# Substitutions in a nanobody against a MoaB/Mog domain protein

The target, a MoaB/Mog domain-containing protein from Staphylococcus intermedius: MLEKRLPGFGEIFRYLSYKEIGSAALMSRATMGTYRGRIMVSLPGSTGAVRLAMDELLLPELSHLVDTVSPNR

The starting nanobody: QVQLQESGGGLVQPGGSLRLSCAASGSIDSDTPMGWYRQAPGKQREQVATIVTYYLLLYADSVKGRFTISRDNAKNTVYLQMNSLKPEDTAVYYCNAELGYTRYHRDYSWGQGTQVTVSS

The two are predicted to dock like this:
């Protein structure tokens, strides 16, 4: 169970997905939240969805995401 | 030169549990992303769960809340705990390690796969 949701992830993921697959992106389930000091992400399992999320959202913001769960290290 | 060896597959009834293991050997370290993909007959291979770093875990929406990925860095082994199994989870499960990554090329190493069958 997620302790805190980060709702902007799903909104941006669906926007970027819309640019690739059109209105079918409305049905894409994508969420992000924190749990016990870790970032947990849920996506469609297709390789395209994983690549989009990793390349455009997760890796570029990784250090900021880590700071969200480990502020004083 | 990385070798991945999966174990733990088998036949299980719906609602049951299995734990898959993937032992890595060769030129791999604890910071290498590792995870699980699956492929059912007639379907494309799909991502199931990945540990990208200690702090970042990815799950397919279809397994969220039922599957848990974990890693034992001392053993270079990644585990997939699969609970509440459903017939649609039936597939060959492949361990992978991402040895290099760019937007234009991913350098993966794959295991040979382990069959999971969920049936009455």

In the starting model, the binder's CDR2 pairs backbone to backbone with the target strand spanning Ile39 to Leu43, while CDR3 reaches the target helix carrying Asp55 and Glu56. All structures and binding effects here, however plausible, are computed rather than measured.

Numbering is sequential along each chain and follows no antibody scheme. Each variant alters the binder and is compared with the working design, the best so far, which is initially the starting nanobody.

## 1. Arg106 to Tyr

Arg106, in CDR3, forms a salt bridge with target Asp55. Would Tyr be a gain or a loss for predicted binding?

Result: A large loss, with no reliable binding pose. The starting design may depend on this charge pair.

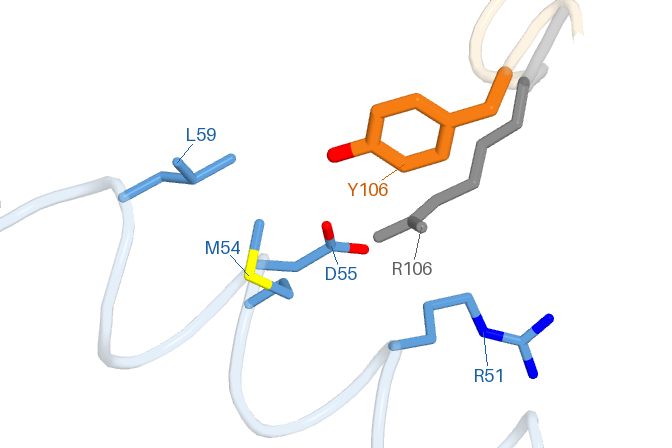
Arg106 to Tyr overlaid on the earlier pose near target Asp55, with the old side chain gray, the new one orange and target residues blue. Here and below, any dashes link polar atoms that lie close in one sampled model; the discussion ignores those that don't recur across predictions.

## 2. Leu56 to Arg

Leu56, in CDR2, rests against target Ile39 and Leu62. Does Arg improve predicted binding?

Result: No, it makes it much worse, and the binder cannot be placed with confidence. Burying a charge among these nonpolar residues is probably costly.

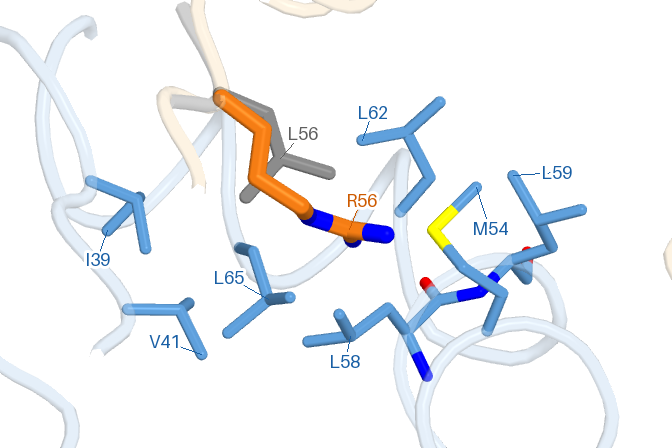
Leu56 to Arg overlaid on the earlier pose near target Ile39 and Leu62.

## 3. Leu56 to Pro and Tyr101 to Leu

Leu56 contacts target Ile39 and Leu62, while CDR3's Tyr101 hydrogen-bonds to target Asp55 and touches target Leu59. How is a variant with Pro56 and Leu101 expected to fare?

Result: Far worse, with no dependable pose. Proline could distort the paired strand and leucine cannot make the tyrosine's hydrogen bond, so either may be responsible.

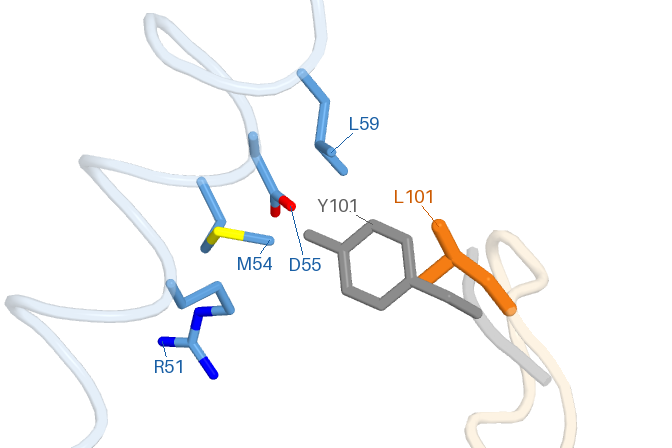
Tyr101 to Leu overlaid on the earlier pose near target Asp55 and Leu59.

## 4. Leu58 to Asp and Arg103 to Phe

The binder's Leu58, in CDR2, nestles against target Val41, Met54 and Leu58. Arg103, in CDR3, forms a salt bridge with target Glu56. If we make these Asp and Phe respectively, do we lose predicted affinity?

Result: Yes, it falls sharply, and the pose becomes uncertain. A charge in a nonpolar pocket and a lost salt bridge are both plausible causes.

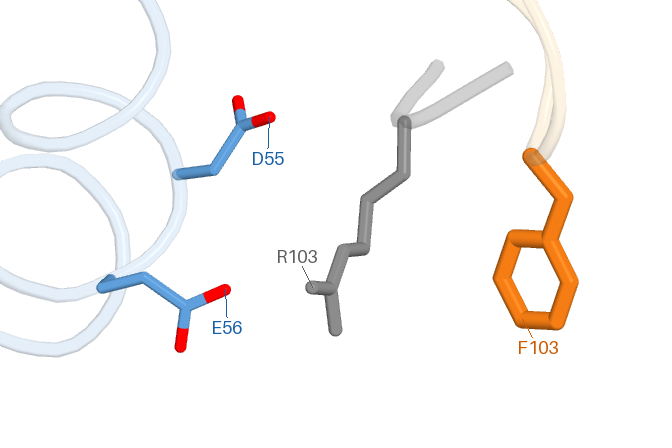
Arg103 to Phe overlaid on the earlier pose beside target Asp55 and Glu56.

## 5. Arg106 to Met

Suppose Met replaces Arg106, the salt-bridge partner of target Asp55. Would that be an upgrade for modelled binding?

Result: No, a steep downgrade, without a trustworthy pose. Methionine is long and flexible like arginine, but offers the aspartate neither a charge nor a hydrogen-bond donor, which may explain the drop.

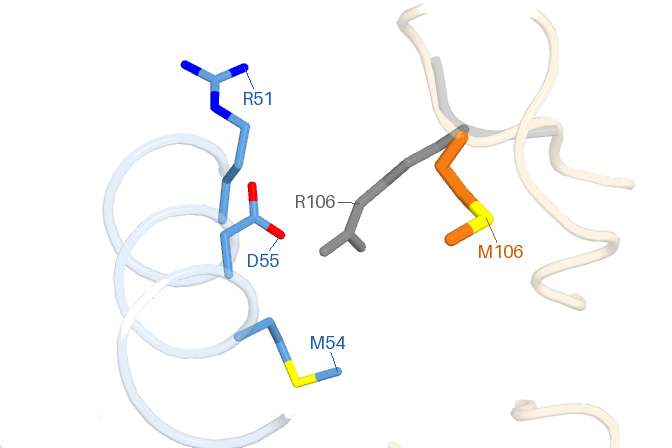
Arg106 to Met overlaid on the earlier pose near target Arg51, Met54 and Asp55.

## 6. Tyr55 to Trp and Tyr101 to Trp

CDR2's Tyr55 pairs its backbone with target Ile39 and leans on target Val66. Tyr101 contacts target Asp55 and Leu59. Would Trp at both positions be a predicted gain or loss?

Result: A large loss, and no convincing complex emerges. The bigger rings may fit poorly, though neither substitution is tested alone.

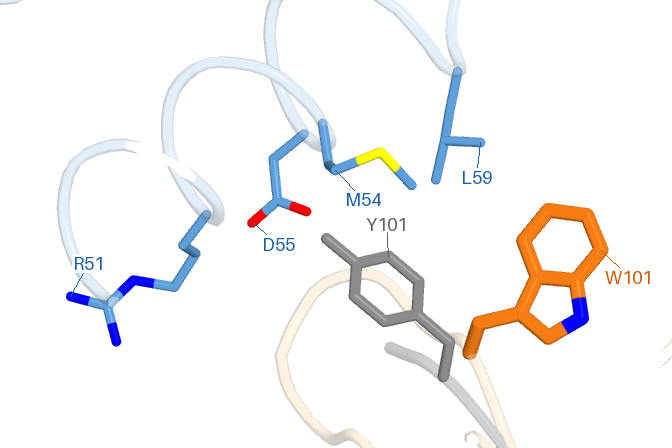
Tyr101 to Trp overlaid on the earlier pose near target Asp55 and Leu59.

## 7. Leu58 to Thr and Tyr59 to Asn

Binder Leu58 occupies the pocket by target Val41 and Met54. Its neighbor Tyr59 covers target Met40 and makes backbone hydrogen bonds with target Val41 and Leu43. Do Thr58 and Asn59 improve predicted binding?

Result: No, they make it much worse, leaving the pose unresolved. Both are smaller, polar side chains, so together they probably give up nonpolar packing.

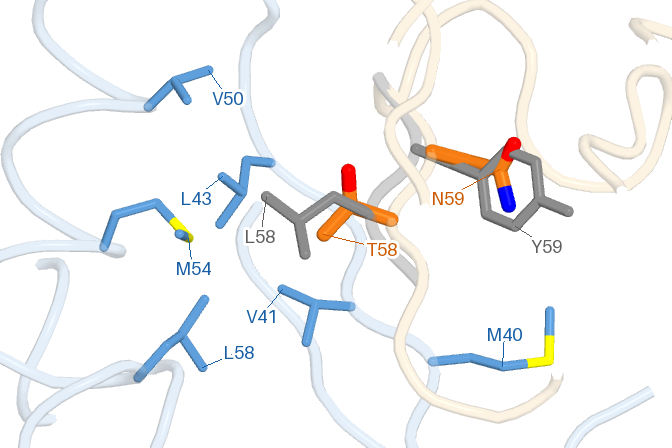
Leu58 to Thr and Tyr59 to Asn overlaid on the earlier pose near target Met40, Val41 and Met54.

## 8. Tyr55 to Pro and Leu58 to Gln

Tyr55 bonds through its backbone to target Ile39, and binder Leu58 sits against target Val41, Met54 and Leu58. How does a variant with Pro55 and Gln58 fare in the prediction?

Result: Far worse, with no credible placement. Proline lacks the backbone NH used in strand pairing, and glutamine brings a polar amide into the pocket. Their effects cannot be separated.

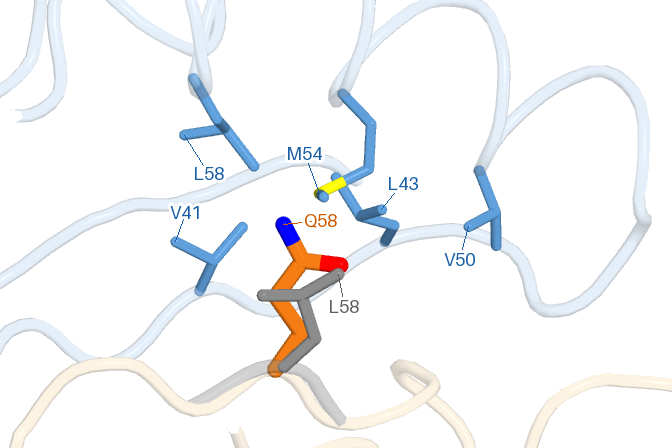
Leu58 to Gln overlaid on the earlier pose near target Val41, Met54 and Leu58.

## 9. Tyr54 to Pro

CDR2's Tyr54 lies against target Arg38 and hydrogen-bonds to it through the binder backbone. With Pro here, do we lose predicted affinity?

Result: Yes, a great deal, and the pose is in doubt. Proline removes the aromatic ring and may bend the loop just before the paired strand.

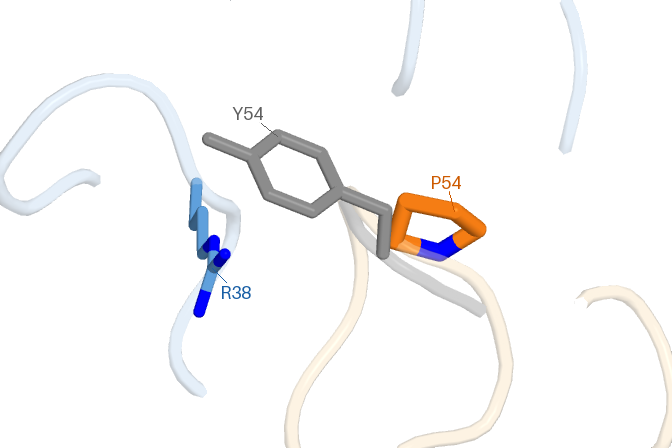
Tyr54 to Pro beside target Arg38.

## 10. Tyr54 to Phe and Leu58 to Arg

Tyr54 contacts target Arg38, and binder Leu58 fills the pocket by target Val41 and Met54. Suppose we swap in Phe54 and Arg58. Is that a predicted upgrade?

Result: No, a severe downgrade, with no reliable pose. Burying arginine seems a likelier cause than losing a hydroxyl, but this variant isolates neither.

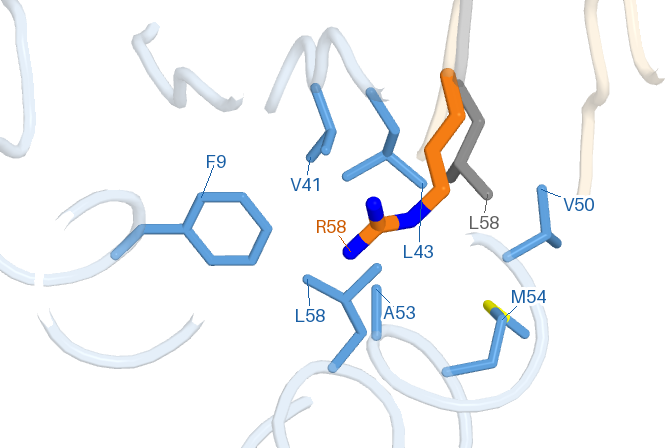
Leu58 to Arg overlaid on the earlier pose near target Val41, Leu43 and Met54.

## 11. Leu58 to Phe

Binder Leu58 touches target Val41, Met54 and Leu58. Would Phe be a gain or a loss for computed binding?

Result: A large loss, and the binder finds no convincing position. Being hydrophobic is apparently not enough, and the rigid ring may be too bulky for this pocket.

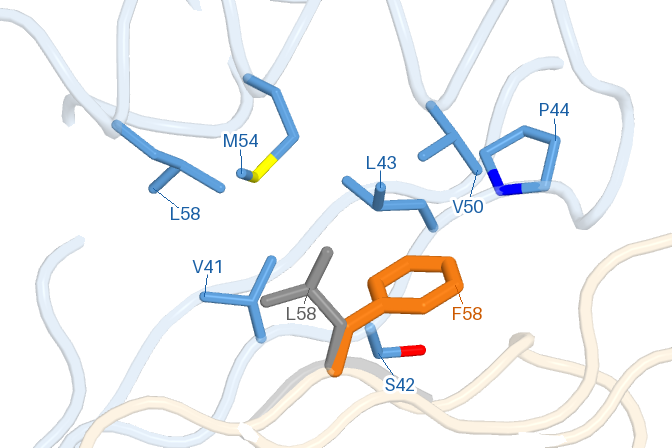
Leu58 to Phe overlaid on the earlier pose near target Val41, Leu43 and Met54.

## 12. Leu58 to Ile

Does Ile in place of binder Leu58, against the same target Val41, Met54 and Leu58, improve predicted binding?

Result: Yes. Ile58 keeps those contacts and adds target Leu43. Elsewhere, binder Thr53 reaches target Leu62 and Tyr55 reaches target Val69, while Gln47 stops packing against target Gly45. Isoleucine matches leucine in size, and its beta-branched shape likely suits both the strand and the pocket. This becomes the working design.

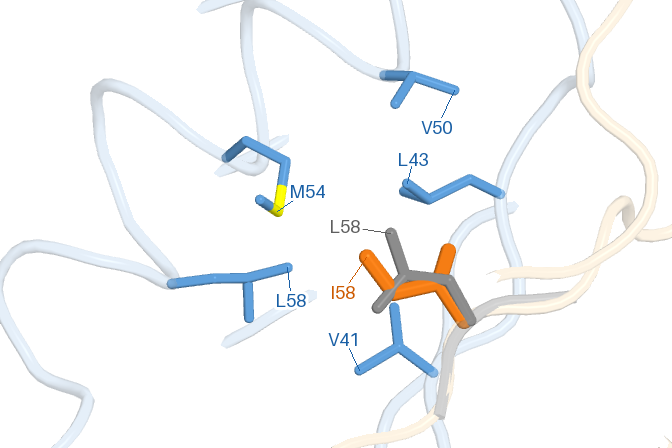
Leu58 to Ile among target Val41, Leu43, Met54 and Leu58.

## 13. Glu98 to Ile and Arg106 to Tyr

In CDR3, Glu98 only grazes target Met54, and Arg106 forms its salt bridge with target Asp55. How is a variant with Ile98 and Tyr106 expected to fare?

Result: It fares better. Tyr106 lies against target Arg51, Met54 and Asp55 and hydrogen-bonds to Asp55, while Ile98 makes no lasting target contact.

The same tyrosine does badly in variant 1, so context matters. Ile58 may anchor the binder enough to spare the salt bridge, or removing Glu98's charge may help the loop settle. Neither explanation is isolated. Both substitutions join Ile58 in the working design.

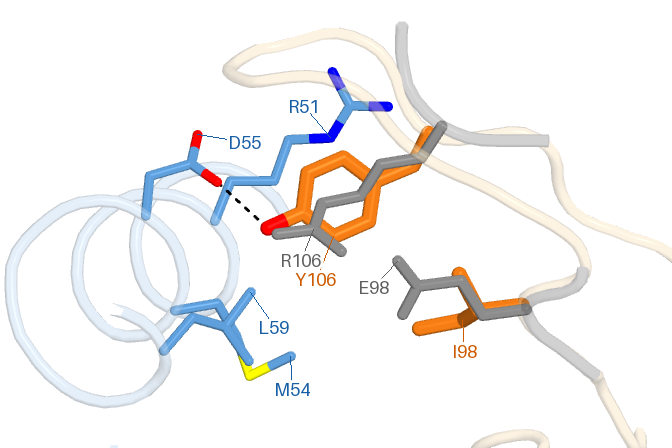
Glu98 to Ile and Arg106 to Tyr near target Arg51, Met54 and Asp55.

## 14. Thr102 to Arg

Thr102, in CDR3, has no persistent contact with the target. If we make it Arg, do we lose predicted affinity?

Result: No, it stays about the same. Arg102 also stays clear of the target, probably facing solvent. The working design keeps Thr102.

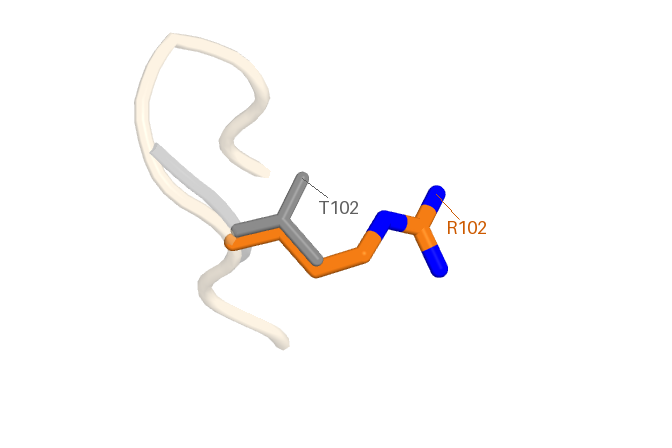
Thr102 to Arg, with no target residue close enough to draw.

## 15. Tyr55 to Arg and Tyr104 to Pro

Tyr55 pairs with target Ile39 and rests on target Val66 and Val69. CDR3's Tyr104 brushes target Arg51 and Asp55. Would swapping in Arg55 and Pro104 be a predicted upgrade?

Result: No, a major downgrade. Arg55 keeps the old contacts and adds hydrogen bonds to the backbone of target Gly37 and Val69, while Pro104 has no stable target contact.

Other contacts appear, including binder Tyr37 with target Thr47, but Tyr54 stops packing against target Arg38, and Tyr106 trades target Arg51 and Met54 for Leu59. Proline may reshape CDR3, or arginine may suit the valines poorly. Neither substitution is kept.

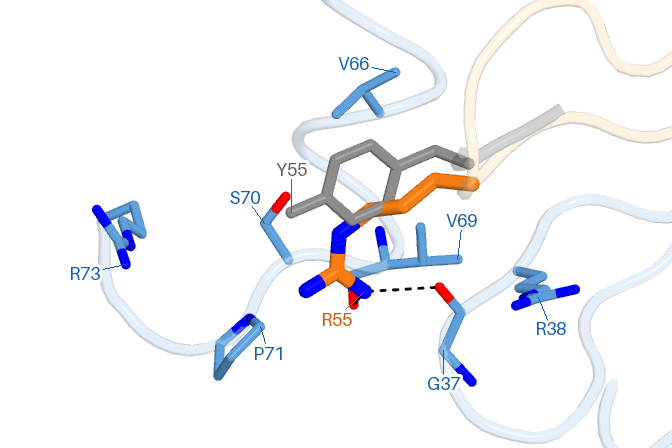
Tyr55 to Arg near target Gly37, Val66 and Val69.

## 16. Val52 to Ala and Tyr108 to Trp

CDR2's Val52 presses on target Met54, and CDR3's Tyr108 just reaches target Arg51. Would Ala52 with Trp108 be a gain or a loss for modelled binding?

Result: A large loss. Trp108 and binder Tyr37 meet target Thr47, and Gln47 again packs against target Gly45. However, Ala52 and Tyr106 both lose target Met54, and Arg103 no longer rests on target Asp55. Uncovering the methionine may be the cost, though either substitution could contribute.

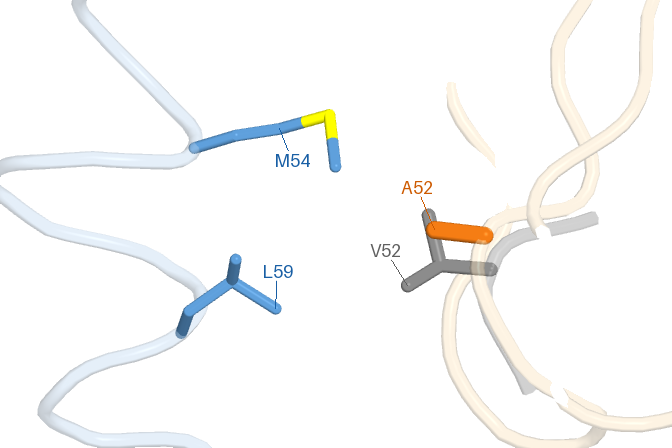
Val52 to Ala near target Met54 and Leu59.

## 17. Leu56 to Tyr

In the working design, Leu56 touches target Ile39, Leu58 and Leu62. Does Tyr improve predicted binding?

Result: No, it makes it much worse, and no dependable pose remains. Like arginine, tyrosine is probably too large and too polar at its tip for this hydrophobic groove.

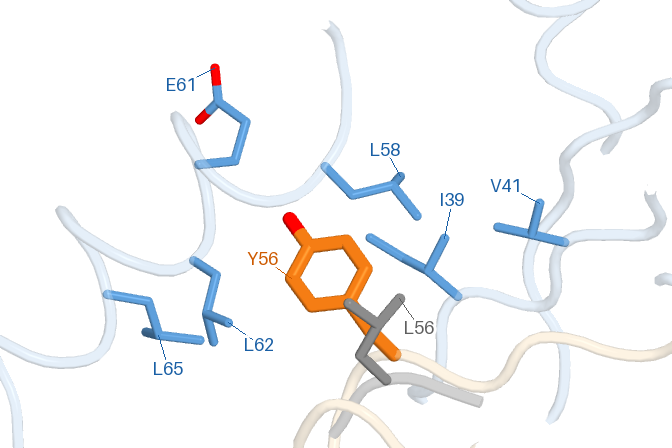
Leu56 to Tyr near target Ile39, Leu58 and Leu62.

## 18. His105 to Tyr

His105, in CDR3, makes no sustained target contact. How does Tyr fare here in the prediction?

Result: About equally. Tyr105 skims target Arg51, and Arg103 loses its packing against target Asp55. The position seems peripheral, and the working design keeps His105.

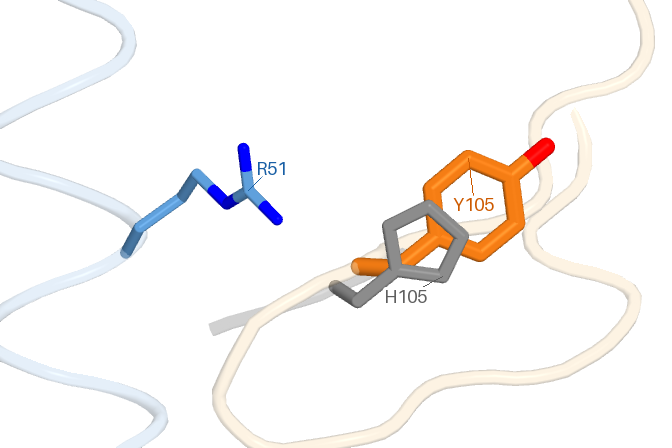
His105 to Tyr near target Arg51.

## The best design and what the target wants

Variant 13 is the best overall, carrying Leu58 to Ile, Glu98 to Ile and Arg106 to Tyr. It has a confidently modelled interface and is predicted to bind far better than the starting nanobody.

Its sequence: QVQLQESGGGLVQPGGSLRLSCAASGSIDSDTPMGWYRQAPGKQREQVATIVTYYLLIYADSVKGRFTISRDNAKNTVYLQMNSLKPEDTAVYYCNAILGYTRYHYDYSWGQGTQVTVSS

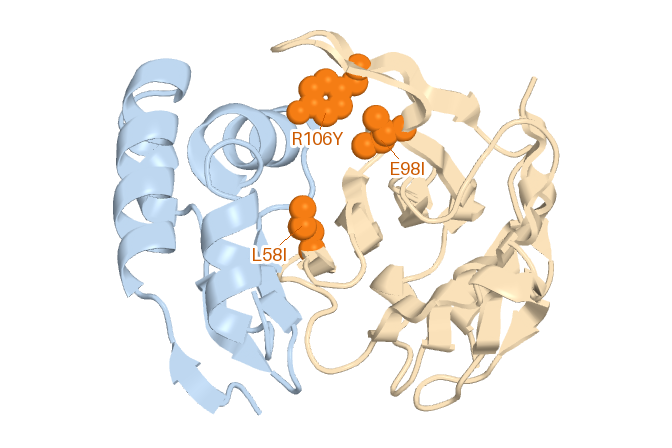
The final complex, with the target pale blue, the binder pale orange and the side chains that differ from the start as orange spheres.

The predictions favor a CDR2 strand, Tyr55 through Tyr59, paired with target Ile39, Val41 and Leu43. Its side chains facing the target's hydrophobic groove do best when aliphatic and medium-sized: Leu56 against target Ile39 and Leu62, and Ile58 against target Val41, Leu43, Met54 and Leu58. Binder tyrosines 54, 55 and 59 cover target Arg38, Val66 and Met40 respectively, and Val52 covers target Met54.

Around this core, the modelled interface pairs framework Asp61 with target Arg29, Arg103 with target Glu56, and Tyr101 with target Leu59. Binder position 106 appears to need a hydrogen-bond donor for target Asp55, with tyrosine favored only alongside Ile58 and Ile98. Positions 102 and 105 tolerate the substitutions tried, without benefit.

The predictions argue against charged, polar or aromatic residues at binder positions 56 and 58, and against proline in this stretch of CDR2, although several of those substitutions appear only in pairs. They also disfavor new contacts at the rim that come with lost packing on target Met54.